# Mutating a nanobody against bacterial acylphosphatase

The target was a bacterial acylphosphatase: MVKKRMKIRIYGRVQGVSYRFEARTMARYLGVKGLVKNMADGSVYAEAEAGEKALGGFVSWCRKGPDFARVERVETEEMPVQGDDVFDIKL

The starting nanobody, numbered sequentially along its chain, was: QLQLVESGGGLVQAGGSMRLSCAASGFTFLPRVGWHRQAPGKQRELVAKILVDLITYDDSVKGRFTISRDNTKNTVYLQMNSLKVEDTAVYYCAAQEVTEYNAGTYWGQGTQVTVSS

Predicted complex (target, then binder):
């Protein structure tokens, strides 16, 4: 299975709405590795590493987010694979 | 055809119990399922949900309501105990199907729950 890694930046009302916790739960369910964290500008940043199908599912979930989130924009960019073993919330 | 069908609603006295069911058909992958309710003149609100293995309840129903699912029957349940008049609402089953192209939310048509004093 060919793995890809994506940078993902999520804009909107996306902090303080359990975004990172739900993202980690979804990532672990899908088999996605990487990280998620809050950014100082109010956005959420994630990196996701998986096969094409799981990665697409994770990105699609990010466009919706938790029930109380209002996702306004999602930016994605491919980056080099790093071989993460887990998906975790970072500082 | 993707479909959610609620059942189990009706009239019940305050303090009573009721169990709602939601049969899901046509779905392959449902990481998120849940129950919402809408009282007259109010917006629809979350009651309970299951996200994979995480269960969340609205504060107003904690300790009284229990959400569960039976994957062999593809059915989601809401057990409602110690019912109050303010629990009167139309209850909707909701499910999110996540695919590589879409994370769409699907809704049932709702079932009425009426709690009388």
């Amino acid at each position: 299975m060919v793995k890809k890694r994506m940078k993902i930046r999520i804009y909107g009302r996306v902090q303080g709405v359990s975004y990172r916790f739900e993202a980690r739960t979804m990532a672990r369910y899908l088999g996605v590795k990487g990280l998620v964290k809050n950014m100082a500008d109010g956005s959420v940043y994630a990196e996701a590493e998986a096969g094409e199908k799981a990665l697409g599912g994770f990105v699609s979930w990010c466009r919706k987010g938790p029930d109380f989130a209002r996702v306004e924009r999602v930016e994605t960019e491919e980056m080099p694979v790093q071989g993460d073993d887990v998906f975790d919330i970072k500082l | 055809q993707l479909q959610l069908v609620e059942s189990g609603g009706g009239l019940v006295q305050a303090g009573g119990s009721m169990r709602l069911s939601c049969a899901a058909s046509g779905f392959t992958f449902l990481p998120r399922v849940g129950w919402h309710r809408q009282a007259p003149g109010k917006q629809r609100e979350l009651v309970a949900k299951i996200l994979v293995d995480l269960i969340t309840y609205d504060d107003s129903v904690k300790g009284r309501f229990t959400i569960s699912r039976d994957n062999t029957k593809n059915t989601v349940y809401l057990q409602m105990n110690s019912l109050k008049v303010e629990d009167t609402a139309v209850y909707y089953c909701a499910a999110q199907e996540v695919t590589e192209y879409n994370a769409g939310t699907y809704w049932g048509q709702g079932t009425q729950v009426t709690v009388s004093s």

All structures and binding changes described here were computed predictions, and none was measured.

1. Glu100Leu replaced a CDR3 glutamate that lay against the target's helical Lys53 and Gly56 and hydrogen-bonded through its backbone to Ser60. Predicted target engagement fell relative to the reference, the best design so far and at this point the starting sequence. The mutant could not be placed reliably, but leucine may have been a poor neighbour for the charged Lys53.

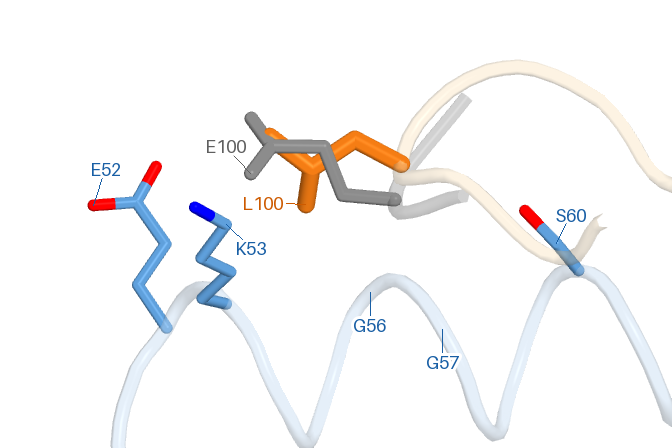
Glu100Leu beside target Lys53, Gly56 and Ser60, with the old side chain gray, the new one orange and target residues blue. Only one of the repeated predictions is pictured each time, with dashes for its possible hydrogen bonds; the text follows the consensus of the predictions, so the two can differ.

2. Asn102Ser and Ala103Ser changed two CDR3 residues that met target Ser60, the first by a backbone hydrogen bond and the second by packing. Binding was predicted to weaken, and both mutations were dropped. No dependable model of the complex emerged. The serines may have altered how the loop lay on the helix, though neither could be blamed individually.

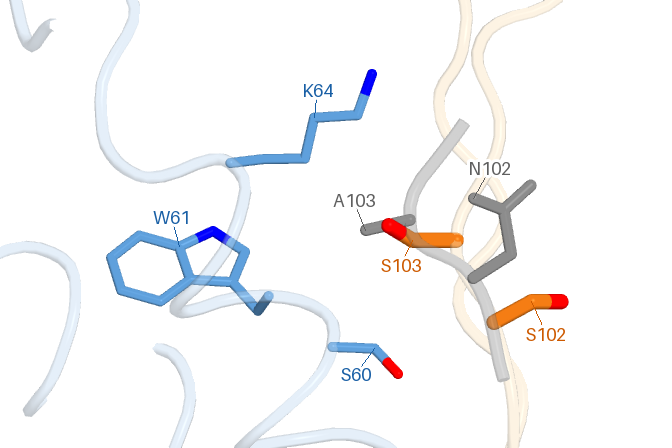
Asn102Ser and Ala103Ser near target Ser60, Trp61 and Lys64.

3. Leu51Ile altered a CDR2 leucine resting on the target's helical Glu22 and Thr25. With this mutation, recognition of the target was expected to deteriorate, so leucine stayed. The new contacts were uncertain. Isoleucine branches closer to the backbone and perhaps fitted less well among the original neighbours.

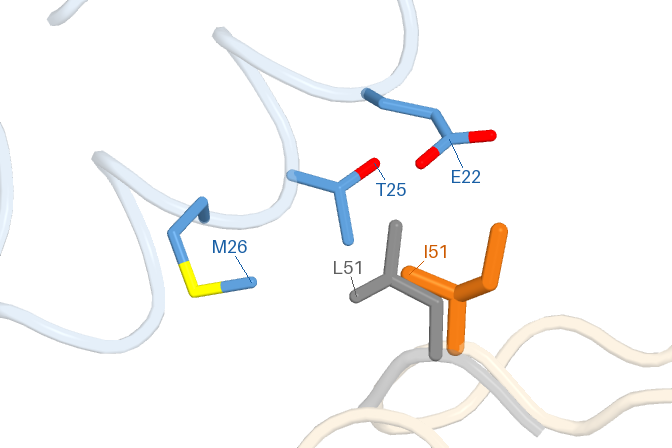
Leu51Ile facing target Glu22, Thr25 and Met26.

4. Asp53Thr in CDR2 and Tyr101Asp in CDR3 replaced residues that only grazed target Thr25 and Ser60, respectively. The pair made for a worse predicted binder and was set aside. The mutant had no well-defined binding position, and such faint original contacts did not explain the loss.

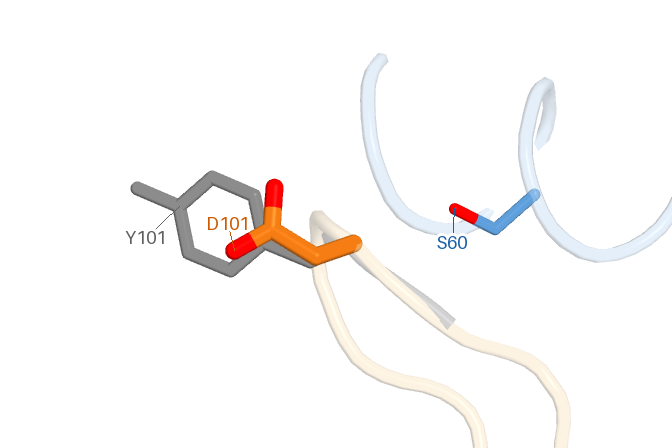
Tyr101Asp next to target Ser60.

5. Leu51Tyr and Glu100Phe put aromatic rings where the CDR2 leucine had touched target Glu22 and Thr25 and the CDR3 glutamate had met Lys53, Gly56 and Ser60. The prediction was a binder less potent than the reference, which stood. The mutant's placement was unresolved. Either ring may have been too bulky, and both positions had already been sensitive to single mutations.

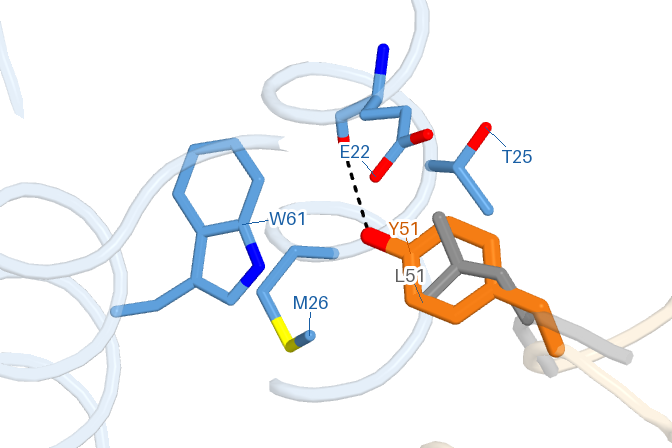
Leu51Tyr among target Glu22, Thr25, Met26 and Trp61.

6. Arg32Tyr removed a CDR1 arginine salt-bridged to target Glu22 and Asp67, while Leu51Ile again changed the contact with Glu22 and Thr25. Computed binding hardly changed, and the reference was retained. Tyr32 leaned on Asp67 and hydrogen-bonded to it, and Ile51 kept both of leucine's partners. Since Leu51Ile alone had fared worse, tyrosine apparently compensated, suggesting that the arginine's salt bridges were dispensable.

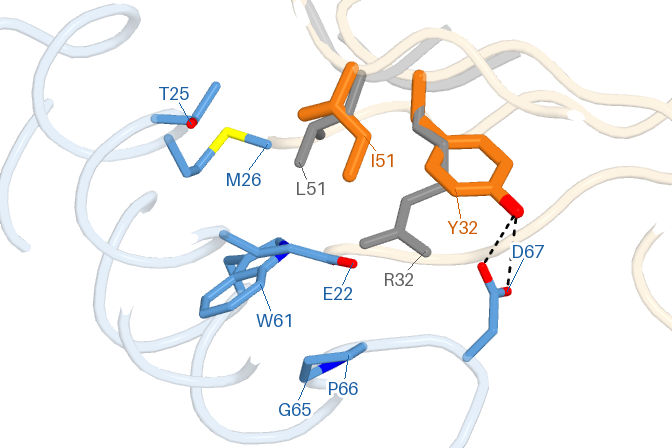
Arg32Tyr and Leu51Ile with target Glu22, Thr25 and Asp67.

7. Asp53Tyr exchanged the CDR2 aspartate that brushed target Thr25 for a large aromatic residue. The predicted effect was reduced engagement, and the mutation was not kept. No trustworthy contacts could be assigned. Both mutants lacking Asp53 had now lost ground, so it may have supported the shape of CDR2, as aspartates often do in turns.

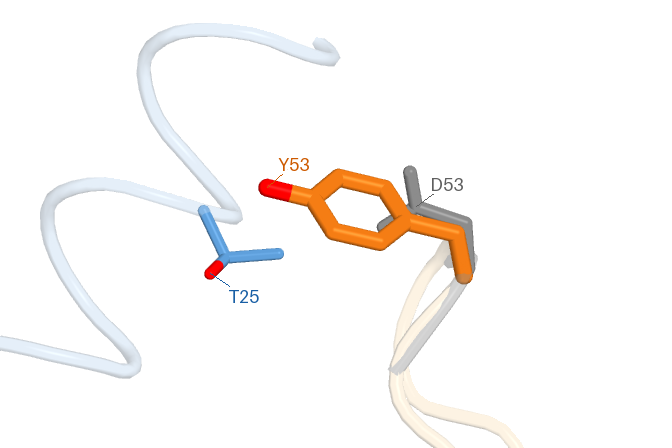
Asp53Tyr alongside target Thr25.

8. Phe29Leu trimmed the CDR1 side chain that sat against the target's Tyr29. Binding was predicted to be essentially unchanged, and the reference kept phenylalanine. Leu29 still contacted the same tyrosine, suggesting that a nonpolar side chain could serve here without being aromatic.

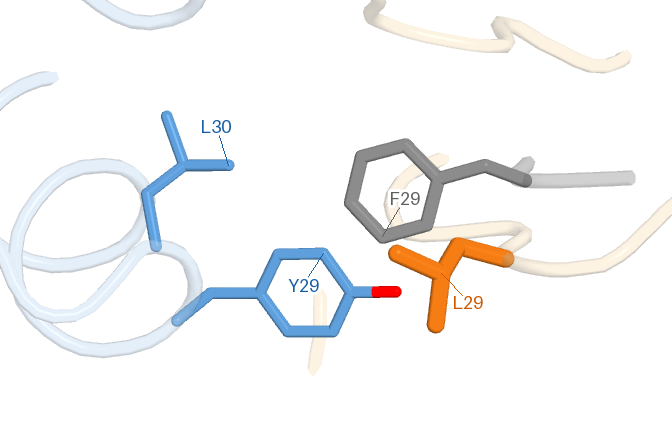
Phe29Leu beside target Tyr29 and Leu30.

9. Val98Ser replaced a CDR3 valine lying over target Gly57. Recognition was expected to suffer from the change, so valine remained. The bound arrangement could not be established. A glycine leaves a shallow opening on a helix surface, which valine probably covered better than the smaller, polar serine could.

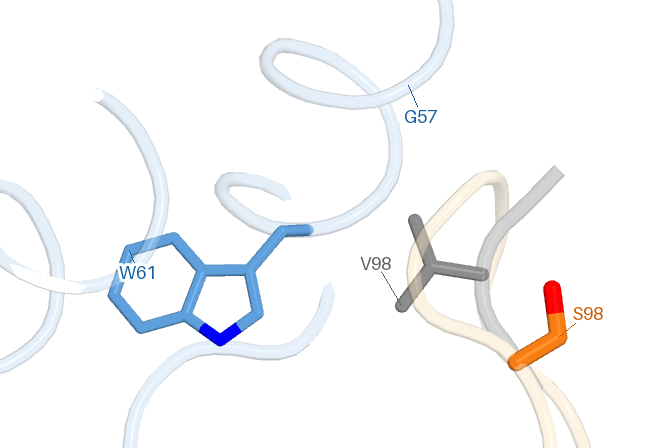
Val98Ser near target Gly57 and Trp61.

10. Gln96Leu changed a CDR3 glutamine in only marginal contact with target Trp61 and Lys64. It made for a far better predicted binder, and this mutant became the reference. Leu96 packed against Lys64, and the binder's Arg32 gained contact with target Pro66. Meanwhile, Pro31 lost contact with target Tyr29, and Lys49 lost its salt bridge to target Asp67. Leucine probably suited the hydrocarbon stem of Lys64, close to Trp61, better than a polar amide had.

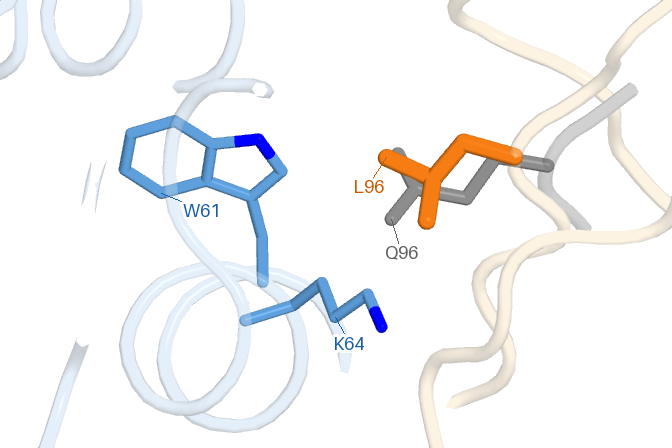
Gln96Leu facing target Trp61 and Lys64.

11. Tyr101Leu and Ala103Asp altered two CDR3 residues at target Ser60, which the tyrosine skimmed and the alanine pressed against. Together they were predicted to make the binder far less potent, and both were discarded. No convincing complex was obtained. A carboxylate may have been costly in the alanine's close quarters, but Tyr101 had also been replaced in the fourth mutant, and its loss could have mattered too.

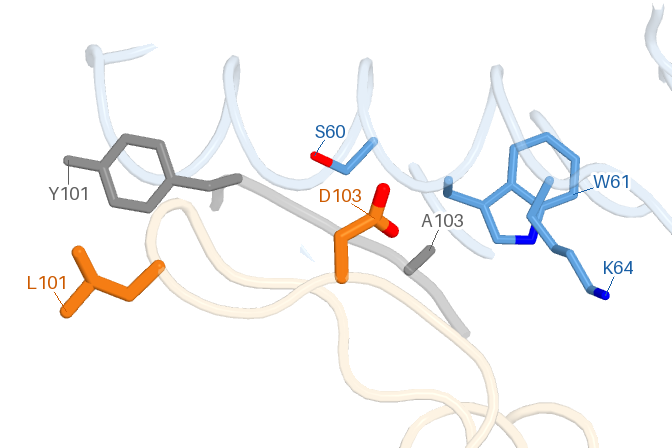
Tyr101Leu and Ala103Asp with target Ser60, Trp61 and Lys64.

12. Glu100Pro replaced the CDR3 glutamate, which in this reference touched target Lys53 and made a backbone hydrogen bond to Ser60. There was little computed change in binding, and the reference stood. Pro100 preserved both interactions and added Gly56, while the binder's Phe29 reached target Leu30. The glutamate's charge therefore seemed unnecessary, and proline may have suited the loop's shape in a way leucine had not.

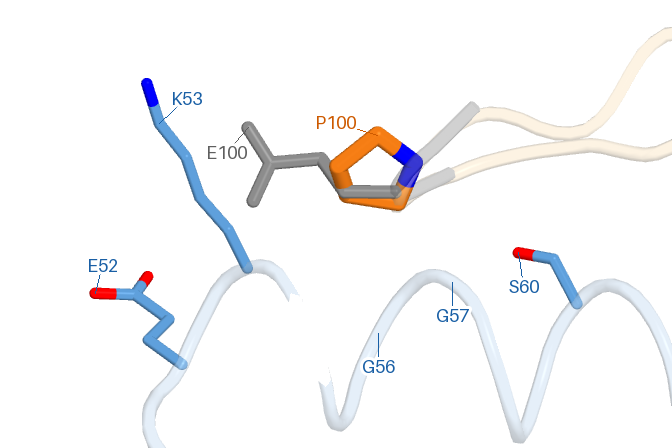
Glu100Pro alongside target Lys53, Gly56 and Ser60.

13. Leu96Pro replaced the CDR3 leucine resting on target Lys64. Predicted engagement dropped sharply, so Leu96 was retained. The mutant could not be positioned with any certainty. Proline lacks both leucine's reach and a backbone amide hydrogen, so it may have given up the packing and distorted the base of CDR3 as well.

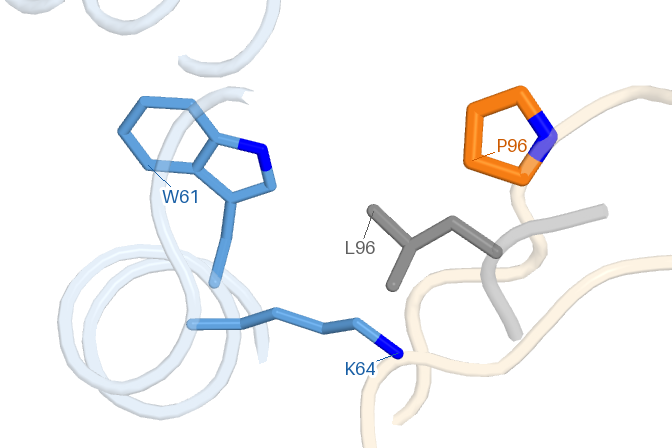
Leu96Pro next to target Trp61 and Lys64.

14. Arg32Asp reversed the charge of the CDR1 arginine, which bridged target Glu22 and Asp67, hydrogen-bonded to the Gly65 backbone and lay against Pro66. Binding was predicted to improve, and the mutant became the reference. Asp32 made no persistent target contact, but framework Leu46 now met target Asp67 and Phe68, and Pro31 traded target Met26 for Tyr29. Removing the long arginine may have let the framework settle against the target's loop, outweighing the lost salt bridges.

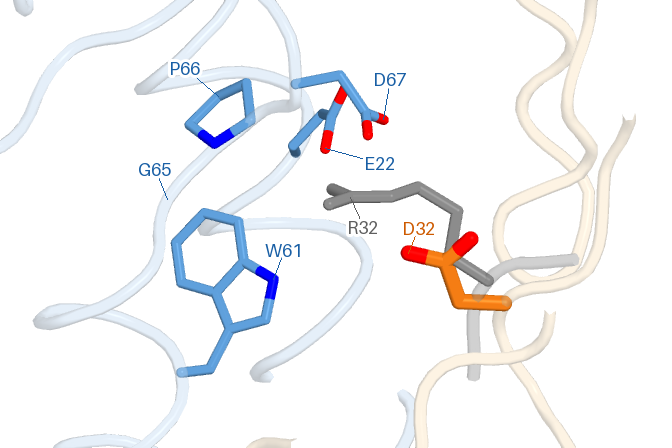
Arg32Asp among target Glu22, Gly65, Pro66 and Asp67.

15. Leu54Thr shortened a CDR2 leucine that now lay on target Glu22. Recognition was expected to deteriorate, and the mutation was not carried forward. Thr54 touched target Phe21 instead, while Leu46 lost target Asp67 and Phe68, and Val98 lost target Met26. These distant losses suggested that the smaller, more polar residue had shifted the seating of the whole nanobody.

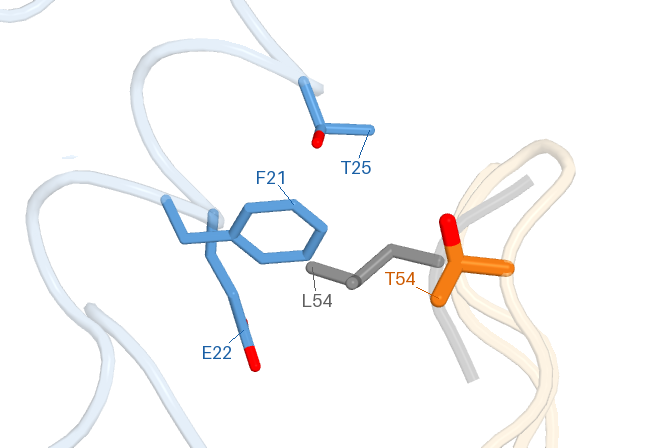
Leu54Thr near target Phe21, Glu22 and Thr25.

16. Asp32Gln replaced the CDR1 aspartate, which had no stable partner, and Glu100Pro replaced the CDR3 glutamate at target Lys53 and Ser60. The pair made for a better predicted binder and became the reference. Gln32 lightly touched target Glu22 and Asp67, while Pro100 kept Lys53 but lacked the hydrogen bond to Ser60. Removing a negative charge near two target carboxylates plausibly helped, especially as Glu100Pro alone had been neutral. That was on an earlier reference, however, so the gain could not be firmly assigned to either mutation.

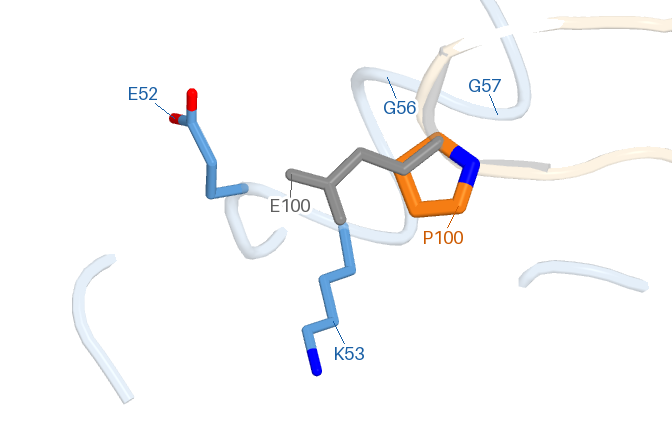
Glu100Pro beside target Glu52, Lys53, Gly56 and Gly57.

17. Phe29Ser removed the CDR1 ring lying on target Tyr29, and Leu54Ile changed a CDR2 leucine that by now only brushed Glu22 and Thr25. The mutant was predicted to be about as potent as the reference, which was kept. Ser29 hydrogen-bonded to Tyr29 and Ile54 met target Phe21, while Leu46 and Lys49 lost their packing against target Asp67. The gains and losses may have roughly cancelled.

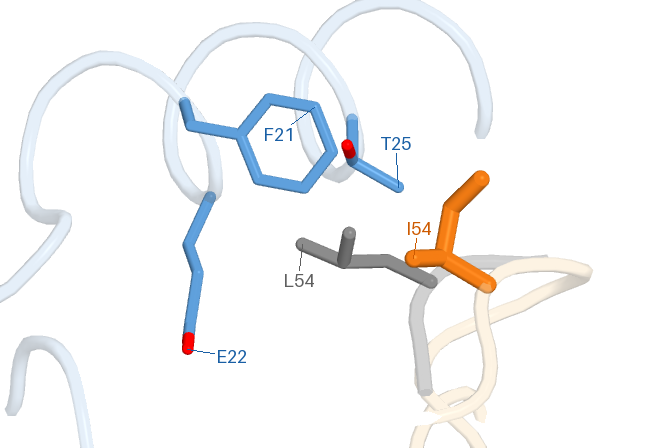
Leu54Ile facing target Phe21, Glu22 and Thr25.

The best design was the sixteenth mutant, which differed from the start by Arg32Gln, Gln96Leu and Glu100Pro and was predicted to bind far better than it: QLQLVESGGGLVQAGGSMRLSCAASGFTFLPQVGWHRQAPGKQRELVAKILVDLITYDDSVKGRFTISRDNTKNTVYLQMNSLKVEDTAVYYCAALEVTPYNAGTYWGQGTQVTVSS

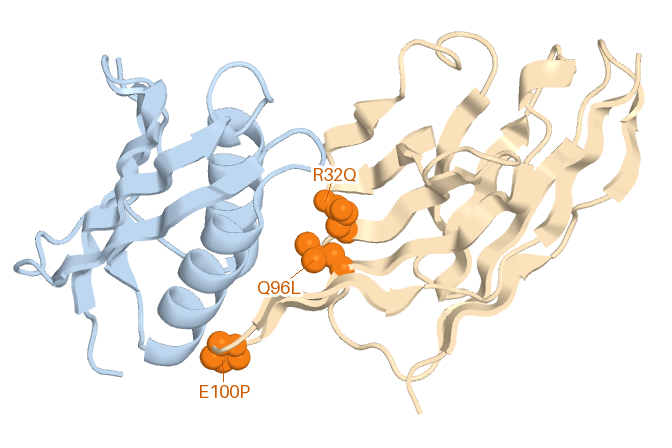
The final complex, with the target pale blue, the binder pale orange and the side chains of Gln32, Leu96 and Pro100 as orange spheres.

Overall, the predictions favored largely nonpolar packing along the target's helices, supported by a few polar contacts. The binder's Phe29, Pro31, Leu51 and Val52 covered the target face formed by Glu22, Thr25, Met26 and Tyr29. In CDR3, Leu96 and Ala103 lay against target Lys64, Val98 spanned Met26 and Gly57, and Pro100 met Lys53, while Asn102 and Thr105 hydrogen-bonded to target Ser60 and Lys64, respectively. Framework Leu46 rested on the target's loop at Asp67 and Phe68, and Lys49 paired with target Glu22 and Asp67, though neither binder residue was tested by mutation.

The clearest predicted preference was for leucine at binder position 96. The predictions also favored valine at 98, leucine at 51, aspartate at 53, a hydrophobic residue at 54 and a side chain shorter than arginine at 32, where the best design carried neutral glutamine. Position 100 accepted glutamate or proline, and position 29 appeared tolerant among mutants that kept contact with target Tyr29. The changes to avoid were proline at 96, serine at 98, threonine at 54, tyrosine at 53 and leucine at 100, along with the aromatic pair at 51 and 100 and the double mutations that disturbed Tyr101, Asn102 or Ala103.